Substitutions in a nanobody designed against an Hsp90 ATPase activator homologue

The target is an Activator of Hsp90 ATPase homologue 1/2-like C-terminal domain-containing protein from Actinomycetota.

Target sequence: MTVGRSKDAGWMIGVSETVASPVATVWDFMLSQDGLATWLGGDVTLQPEKGAPYETADGTTGEVRGFREHDRVRLTWRPKDRAHESTIQFTVSAKGNKGDKTTLRFHQERLTGPEEREAQRVHWRGVLDTIVHKLGNRD

Starting nanobody, numbered sequentially rather than by an antibody scheme: EVQLVESGGGLVQAGGSLRLFCAASGFTFSSYSMAWLRQAPGKRREWVALIFDTGYIDYADSVKDRFTISRDNAKNTVSLQMNSLKPEDTAIYFCARMFAGRFDLWGQGTQVTVSS

Modelled complex:
């Protein structure tokens, strides 16, 4: 069975991890300069308005497609060396009811096939692992 | 086959330097984060240096400023330069691949012994 294909979104993947930090803390890190440099690219600030363009220092381009504070950011995403754009999204959501844990999830869609899907899954897992490590070392 | 092979261990005097090497094969090396860990006699295995596929590097406090991790994606190697070695650094050193917050592939280990 070929997992991760849908008719409307092309090939897709998701990775997630639970972080021992409140939603607001994880959200603020994701949009901080250090966070953005980790998952999106350096020297970028995202405008919250749908349709706002962005470009990172290393040439990744796209537009904001969704931006909901303490919930999600959805972007079109085209790194400099890619022929096709895709759509990426991160979400943060509270884990449990004590306000001390957050599930951070990356999702990507509009991939071109199973080989690209697997490569991107490994990539976003590495990004996620880096973020979790950085958040665990905060003091 | 998928494997990691460490080399470069040995006996060294306190204050000396040693460079460890880890050769990776059988997987897309540049897509994975890598680590060096060590296990001293009677102690649990602990990570000492991490190098993420994103380029981020971190060190355990006990080796910070003395050890340097680096990788060569063209040669599929990760290295650990160890300077100002102390007897407390005596351990078996392991190269490991990181995935999903876990070390999912290990080398055989290489012994480092620091004599006073």
């Amino acid at each position: 069975m070929t997992v991760g294909r849908s008719k409307d979104a092309g090939w897709m993947i998701g990775v997630s991890e639970t972080v021992a930090s409140p939603v607001a803390t994880v959200w603020d890190f994701m949009l901080s300069q250090d966070g953005l440099a980790t998952w999106l690219g350096g020297d970028v600030t995202l405008q919250p308005e749908k349709g706002a363009p962005y470009e990172t220092a290393d040439g990744t381009t796209g537009e904001v497609r969704g931006f909901r504070e303490h919930d999600r950011v959805r972007l079109t995403w085209r790194p400099k060396d890619r022929a096709h754009e895709s759509t990426i999204q991160f979400t943060v959501s509270a884990k449990g009811n004590k306000g001390d844990k957050t599930t951070l999830r990356f999702h990507q869609e509009r991939l071109t096939g199973p080989e690209e899907r697997e490569a991107q899954r490994v990539h976003w897992r590495g990004v996620l692992d880096t973020i979790v490590h950085k958040l665990g070392n905060r003091d | 086959e998928v494997q990691l092979v460490e080399s470069g261990g040995g006996l060294v005097q306190a204050g000396g330097s040693l460079r460890l090497f880890c050769a990776a094969s059988g997987f897309t090396f540049s897509s994975y984060s890598m680590a060096w860990l060590r296990q001293a006699p009677g102690k649990r295995r602990e990570w000492v240096a991490l190098i993420f596929d994103t380029g981020y590097i971190d060190y355990a406090d006990s080796v910070k400023d003395r050890f340097t991790i680096s990788r060569d994606n063209a040669k599929n190697t990760v290295s650990l330069q160890m300077n100002s070695l102390k007897p407390e650094d005596t351990a078996i050193y392991f190269c490991a691949r990181m995935f999903a917050g876990r070390f999912d592939l290990w080398g055989q280990g290489t012994q480092v012994t620091v004599s006073s």

All structures and outcomes below are computed, not measured, and real binding may differ.

Round 1 puts lysine in place of the binder's Asp53, which grazes the target helix around Val122 and Gly126, and serine in place of Thr54, which rests on target Val127 and hydrogen-bonds to Thr130. With both, the complex is predicted to be far less stable. No reliable pose emerges, so neither substitution can be singled out.

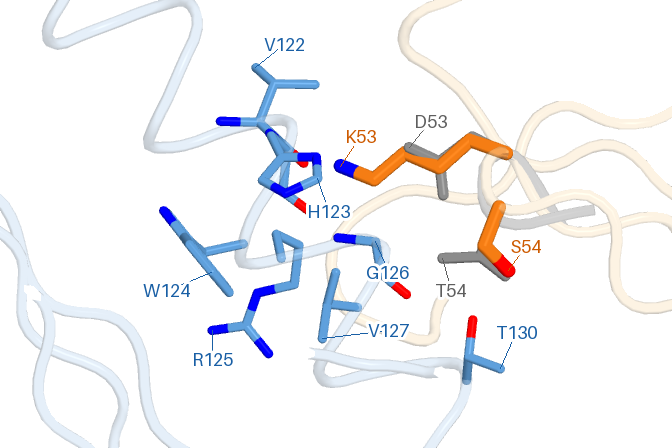
Lys53 and Ser54 overlaid on the earlier pose near target Val122, Gly126, Val127 and Thr130, with old side chains gray, new ones orange and target residues blue. Throughout, dashed lines are the polar contacts of just the one model drawn; the text goes by what most predictions agree on, which may be fewer bonds.

Round 2 tries asparagine in place of both Tyr32 and Ala100, and tryptophan in place of Tyr56. Tyr32 touches target Val122, Tyr56 lies against Thr130, His133 and Lys134, and Ala100 meets Arg125 while its backbone bonds to Asp129. The set reads as a large loss for predicted binding. The binder finds no definite placement, perhaps because three contact points change together.

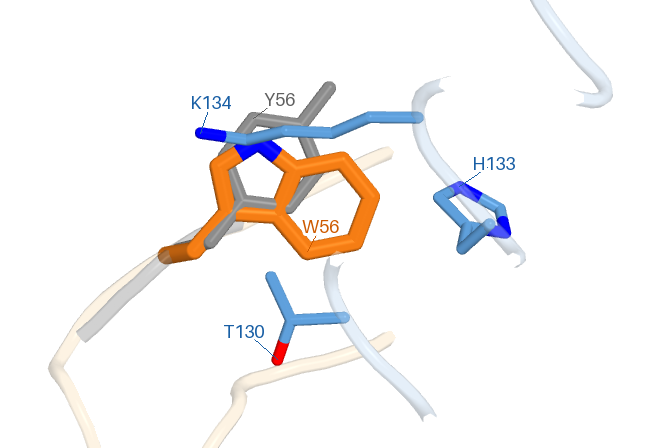
Trp56 overlaid on the earlier pose beside target Thr130, His133 and Lys134.

Round 3 places asparagine at Phe52, tyrosine at Thr54 and glutamate at Asp58, all in CDR2. Phe52 covers target Asp129, Thr130 and His133, Thr54 bonds to Thr130, and Asp58 bonds to His133 and Asn137. There is reason to expect much weaker binding. The pose is uncertain, and losing the broad phenyl ring is one possible cause.

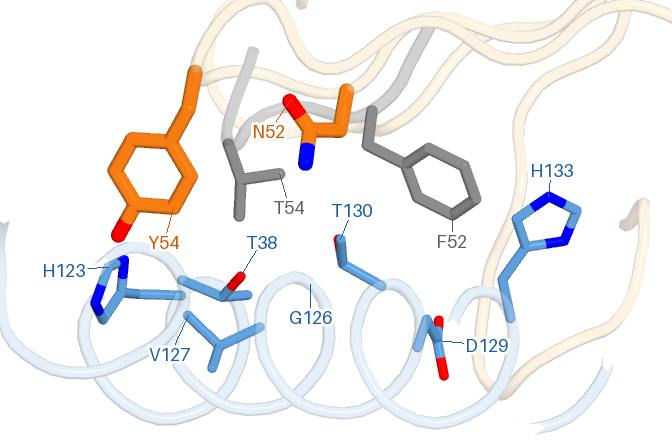
Tyr54 and Asn52 overlaid on the earlier pose near target Val127, Asp129, Thr130 and His133.

Round 4 evaluates glutamine in place of Phe52, lysine in place of Tyr56 and proline in place of Ala100. The two rings share target Thr130 and His133, and the alanine backbone bonds to Asp129. This binder is predicted to bind far more weakly than the working design. It has no dependable pose, plausibly because both rings are gone and proline cannot donate a backbone hydrogen bond.

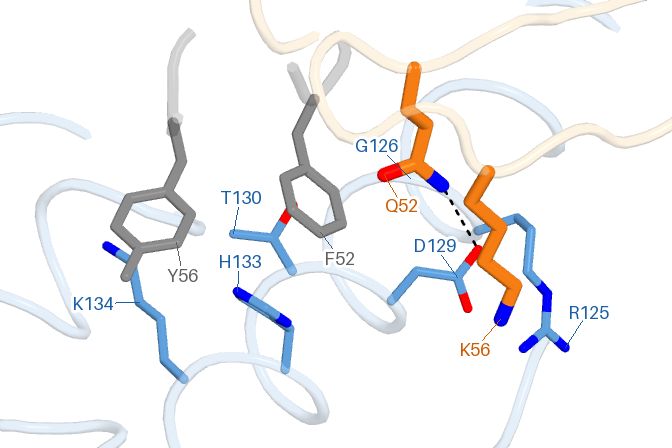
Gln52 and Lys56 with target Asp129, Thr130, His133 and Lys134.

Round 5 has only glutamate in place of Phe52, the ring over target Asp129, Thr130 and His133. Assuming this substitution, the modelled complex is much less stable. No clear pose remains, probably because a packing surface gives way to a negative charge beside Asp129.

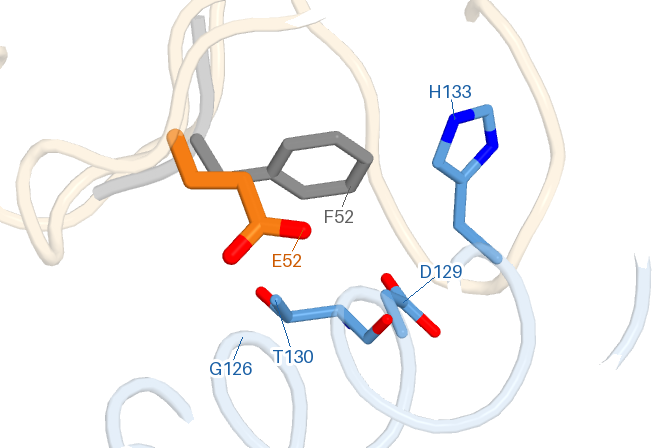
Glu52 overlaid on the earlier pose near target Asp129, Thr130 and His133.

Round 6 combines phenylalanine in place of Tyr32, which touches target Val122, with leucine in place of Asp58, which bonds to His133 and Asn137. The pair amounts to a heavy loss for predicted binding. The placement is unresolved, though leucine's side chain cannot make the hydrogen bonds that aspartate does.

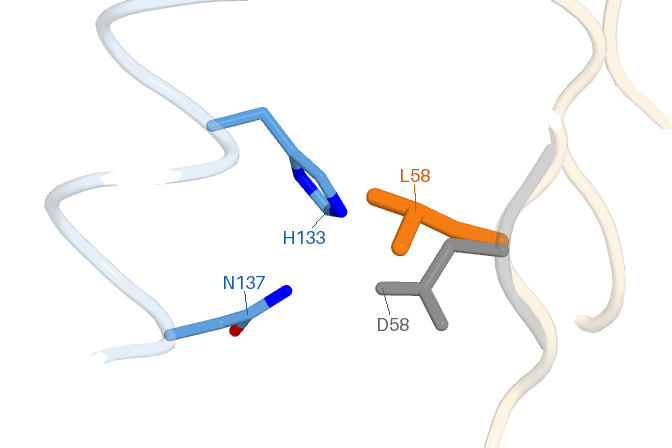
Leu58 overlaid on the earlier pose near target His133 and Asn137.

Round 7 tests serine alone in place of Asp58, the partner of target His133 and Asn137. Binding is expected to be weaker. The pose is again unreliable, which suggests that a short, neutral hydroxyl does not stand in for the carboxylate.

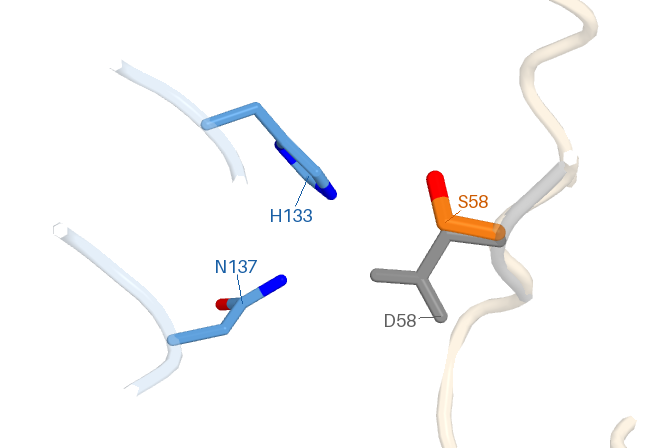
Ser58 overlaid on the earlier pose near target His133 and Asn137.

Round 8 evaluates two CDR3 substitutions: isoleucine in place of Ala100, which meets target Arg125 and Asp129, and tyrosine in place of Phe103, which has no lasting contact. This binder is predicted to bind more strongly and becomes the working design. The pose shifts. Ile100 gives up the backbone bond to Asp129 but nestles against Glu17, Arg125 and Leu128, while Tyr103 reaches Arg138. The added packing probably helps, although the two contributions are not separated.

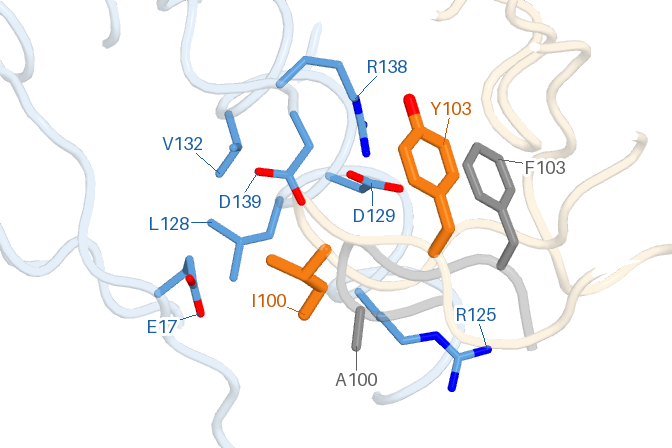
Ile100 and Tyr103 with target Glu17, Arg125, Leu128 and Arg138.

Round 9 puts phenylalanine in place of Tyr32, now against target Arg125, and arginine in place of Gly101, whose backbone bonds to Asp129. With these, the complex is predicted to be far less stable. Phe32 loses steady contact, and Arg101 trades the Asp129 bond for a salt bridge with Glu17. The new ion pair apparently does not repay what is lost.

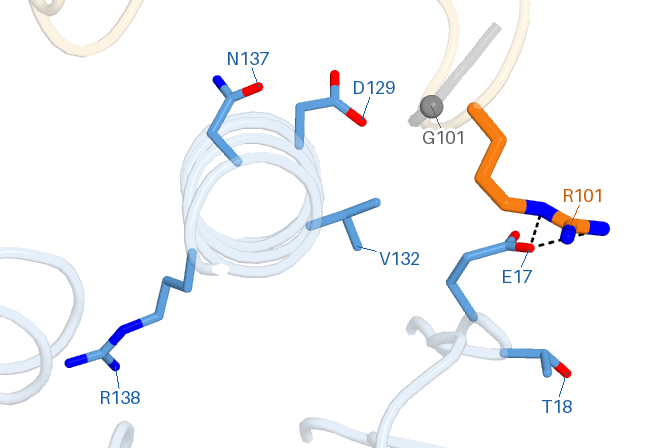
Arg101 with target Glu17 and Asp129.

Round 10 introduces tyrosine in place of Phe52, histidine in place of Phe99 and glutamine in place of Tyr103. The old rings rest, respectively, on the target's Asp129, Thr130 and His133, on Arg125, and on Arg138. The computed result is a large loss for binding. No pose is well defined, and making three packing residues more polar may be responsible.

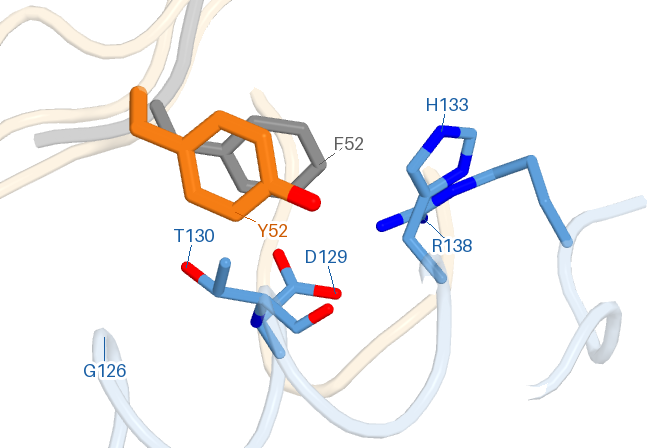
Tyr52 overlaid on the earlier pose near target Asp129, Thr130 and His133.

Round 11 places leucine at Phe52, tyrosine at Asp58 and phenylalanine at Met98. The first two both engage target His133, while Met98 only brushes Asp129 and Arg138. There is reason to expect far weaker binding. The binder is not placed with confidence, possibly because both contacts with His133 are disturbed.

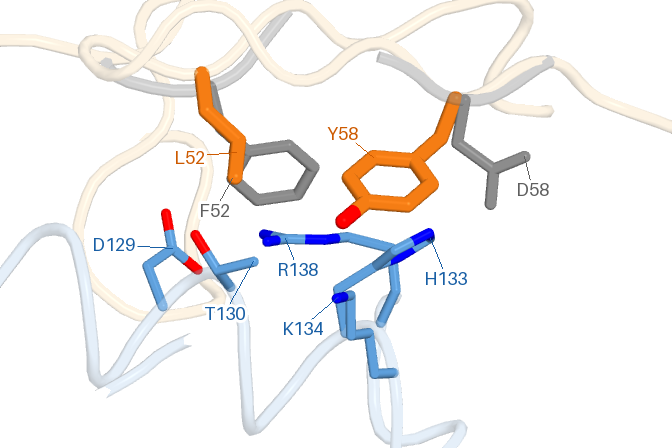
Leu52 and Tyr58 overlaid on the earlier pose near target Asp129, Thr130 and His133.

Round 12 evaluates arginine in place of Ser31, whose backbone bonds to target Arg125, and proline in place of Tyr56, which lies on Thr130 and Lys134. Predicted binding is much weaker than for the working design. The pose is indeterminate. Proline removes an aromatic face and constrains the backbone, and the arginine may be repelled by Arg125.

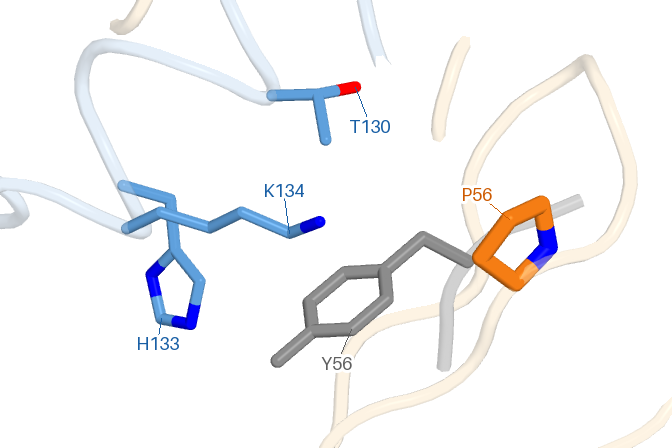
Pro56 overlaid on the earlier pose near target Thr130, His133 and Lys134.

Round 13 tries lysine in place of Tyr32, next to target Arg125, and isoleucine in place of Gly101, bonded to Asp129. Given both, the modelled complex is far less stable. No trustworthy pose results. Charge repulsion at position 32 and crowding at 101 are both plausible.

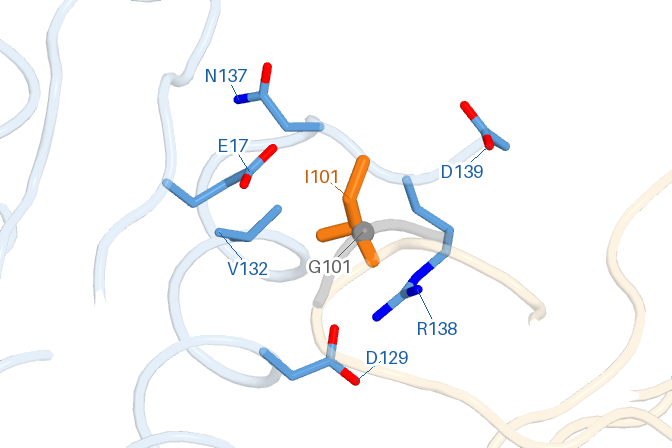
Ile101 overlaid on the earlier pose near target Glu17, Asp129 and Val132.

Round 14 has histidine in place of Arg102, which lightly touches target Arg138 and Asp139. This counts as a large loss for predicted binding. His102 holds no steady contact. So small a change in contacts does not explain the result, though the positive charge may matter near the target's Glu17 and Asp139.

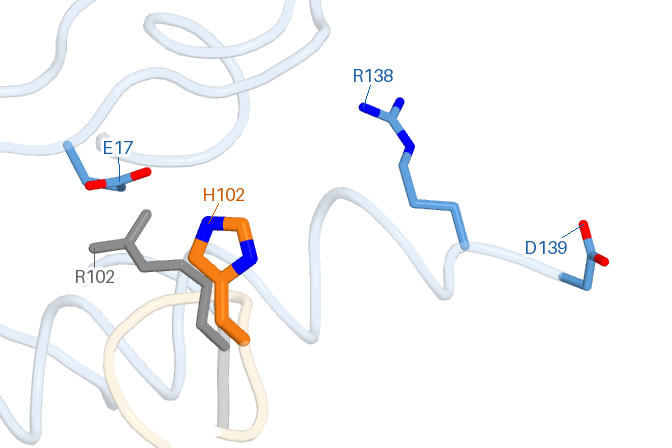
His102 with target Glu17, Arg138 and Asp139.

Round 15 puts asparagine in place of Met98, tyrosine in place of Ile100 and glutamate in place of Gly101. Met98 skims target Asp129 and Arg138, Ile100 sits against Glu17, Arg125 and Leu128, and Gly101 bonds to Asp129. Binding is expected to be much weaker. There is no settled pose, and an acid near Glu17 and Asp129 is one likely difficulty.

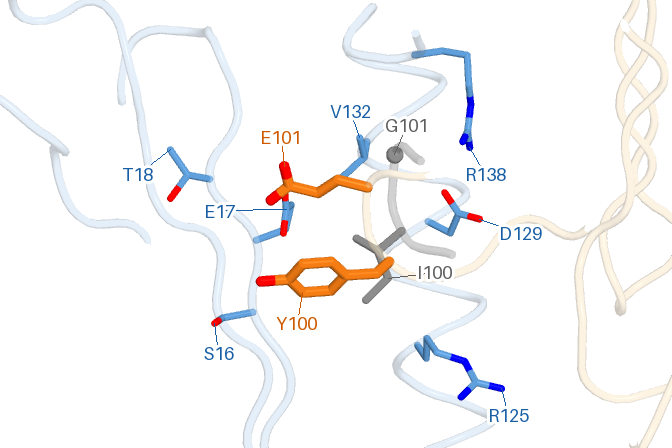
Tyr100 and Glu101 overlaid on the earlier pose near target Glu17, Arg125 and Asp129.

Round 16 evaluates isoleucine in place of Asp53, which hardly reaches target Val122 and Gly126. This binder is predicted to bind far more strongly and becomes the working design. Ile53 rests firmly on both residues. Valine and glycine present a nonpolar patch on the helix, which probably suits a hydrocarbon side chain better than a charged one.

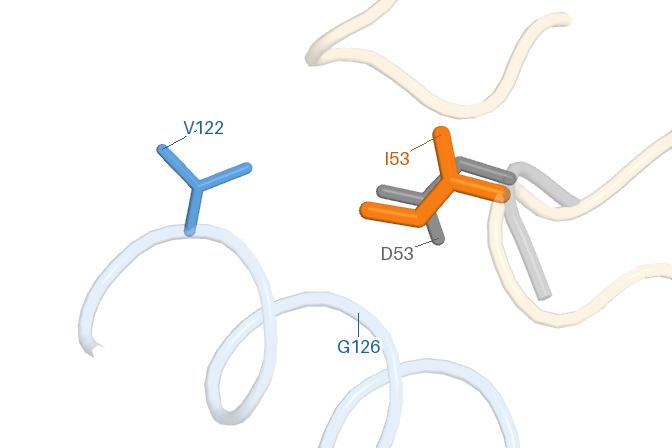
Ile53 with target Val122 and Gly126.

Round 17 brings glycine in place of Ser33, histidine in place of Thr54 and arginine in place of Met98. Ser33 and Met98 graze target Asp129, and Met98 also Arg138, while Thr54 touches Gly126 and Val127 and bonds to Thr130. With all three, the complex is predicted to be more stable, and they are carried forward. Gly33 makes no steady contact. His54 keeps Gly126 and Val127 and trades the Thr130 bond for packing and a hydrogen bond with His123, while Arg98 forms a salt bridge with Asp129. The binder's Trp47 gains Asp139, and its Tyr103 leaves Arg138. The new polar pairings may account for the gain, but no substitution is tested alone.

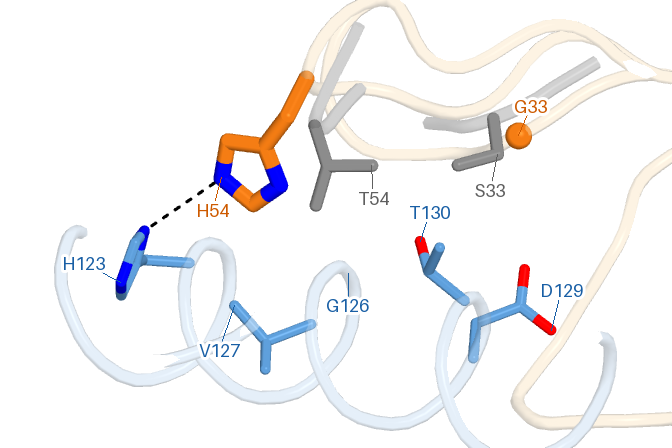
His54 and Gly33 with target His123, Gly126, Val127 and Asp129.

Round 18 restores threonine in place of His54, the partner of target His123, and alanine in place of Ile100, which contacts Glu17, Arg125 and Leu128. The pair is a large loss for predicted binding. Thr54 regains Thr130 but loses His123, and Ala100 makes only glancing contacts. The binder's Trp47 also loses Asp139, and its Arg102 loses a salt bridge with Glu17. At least one of the two larger side chains appears important.

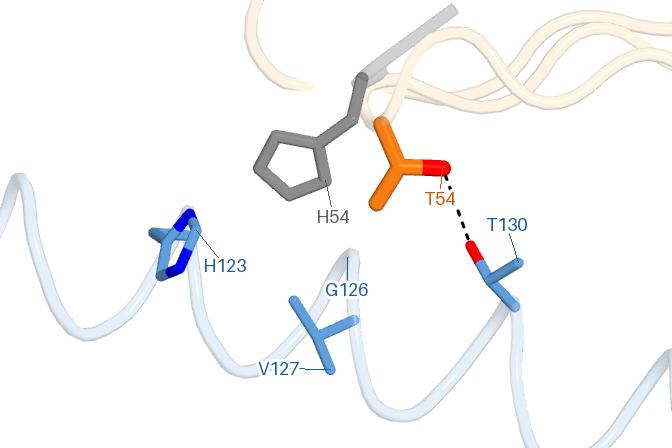
Thr54 with target His123, Gly126, Val127 and Thr130.

The best design is the one from round 17, carrying Gly33, Ile53, His54, Arg98, Ile100 and Tyr103. It is predicted to bind far more strongly than the start, with a confidently modelled interface.

Final sequence: EVQLVESGGGLVQAGGSLRLFCAASGFTFSSYGMAWLRQAPGKRREWVALIFIHGYIDYADSVKDRFTISRDNAKNTVSLQMNSLKPEDTAIYFCARRFIGRYDLWGQGTQVTVSS

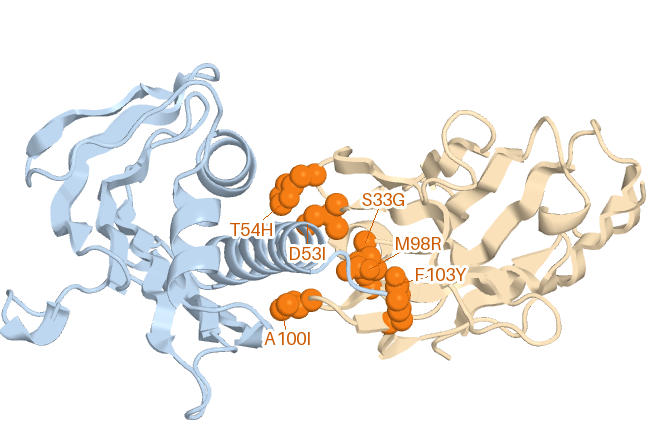
The whole final complex, with the target pale blue, the binder pale orange and side chains that differ from the start as orange spheres.

The predictions favor a binder that covers the target helix from Val122 to Lys134 and reaches the neighboring Glu17. In CDR2, they favor a branched nonpolar residue at 53 against target Val122 and Gly126, phenylalanine at 52 over Asp129, Thr130 and His133, and aspartate at 58 bonded to His133. In CDR3, they favor arginine at 102, which ends up paired with Glu17. Support for the binder's His54, Tyr56, Arg98, Phe99, Ile100, Gly101 and Tyr103 comes only from combined substitutions. It points to rings and nonpolar bulk along the helix, with a positive charge and a glycine backbone facing target Asp129. The predictions argue against an acid at 52 or 53, serine at 58 and histidine at 102 and, less certainly, against replacing Tyr32 or adding a side chain at 101.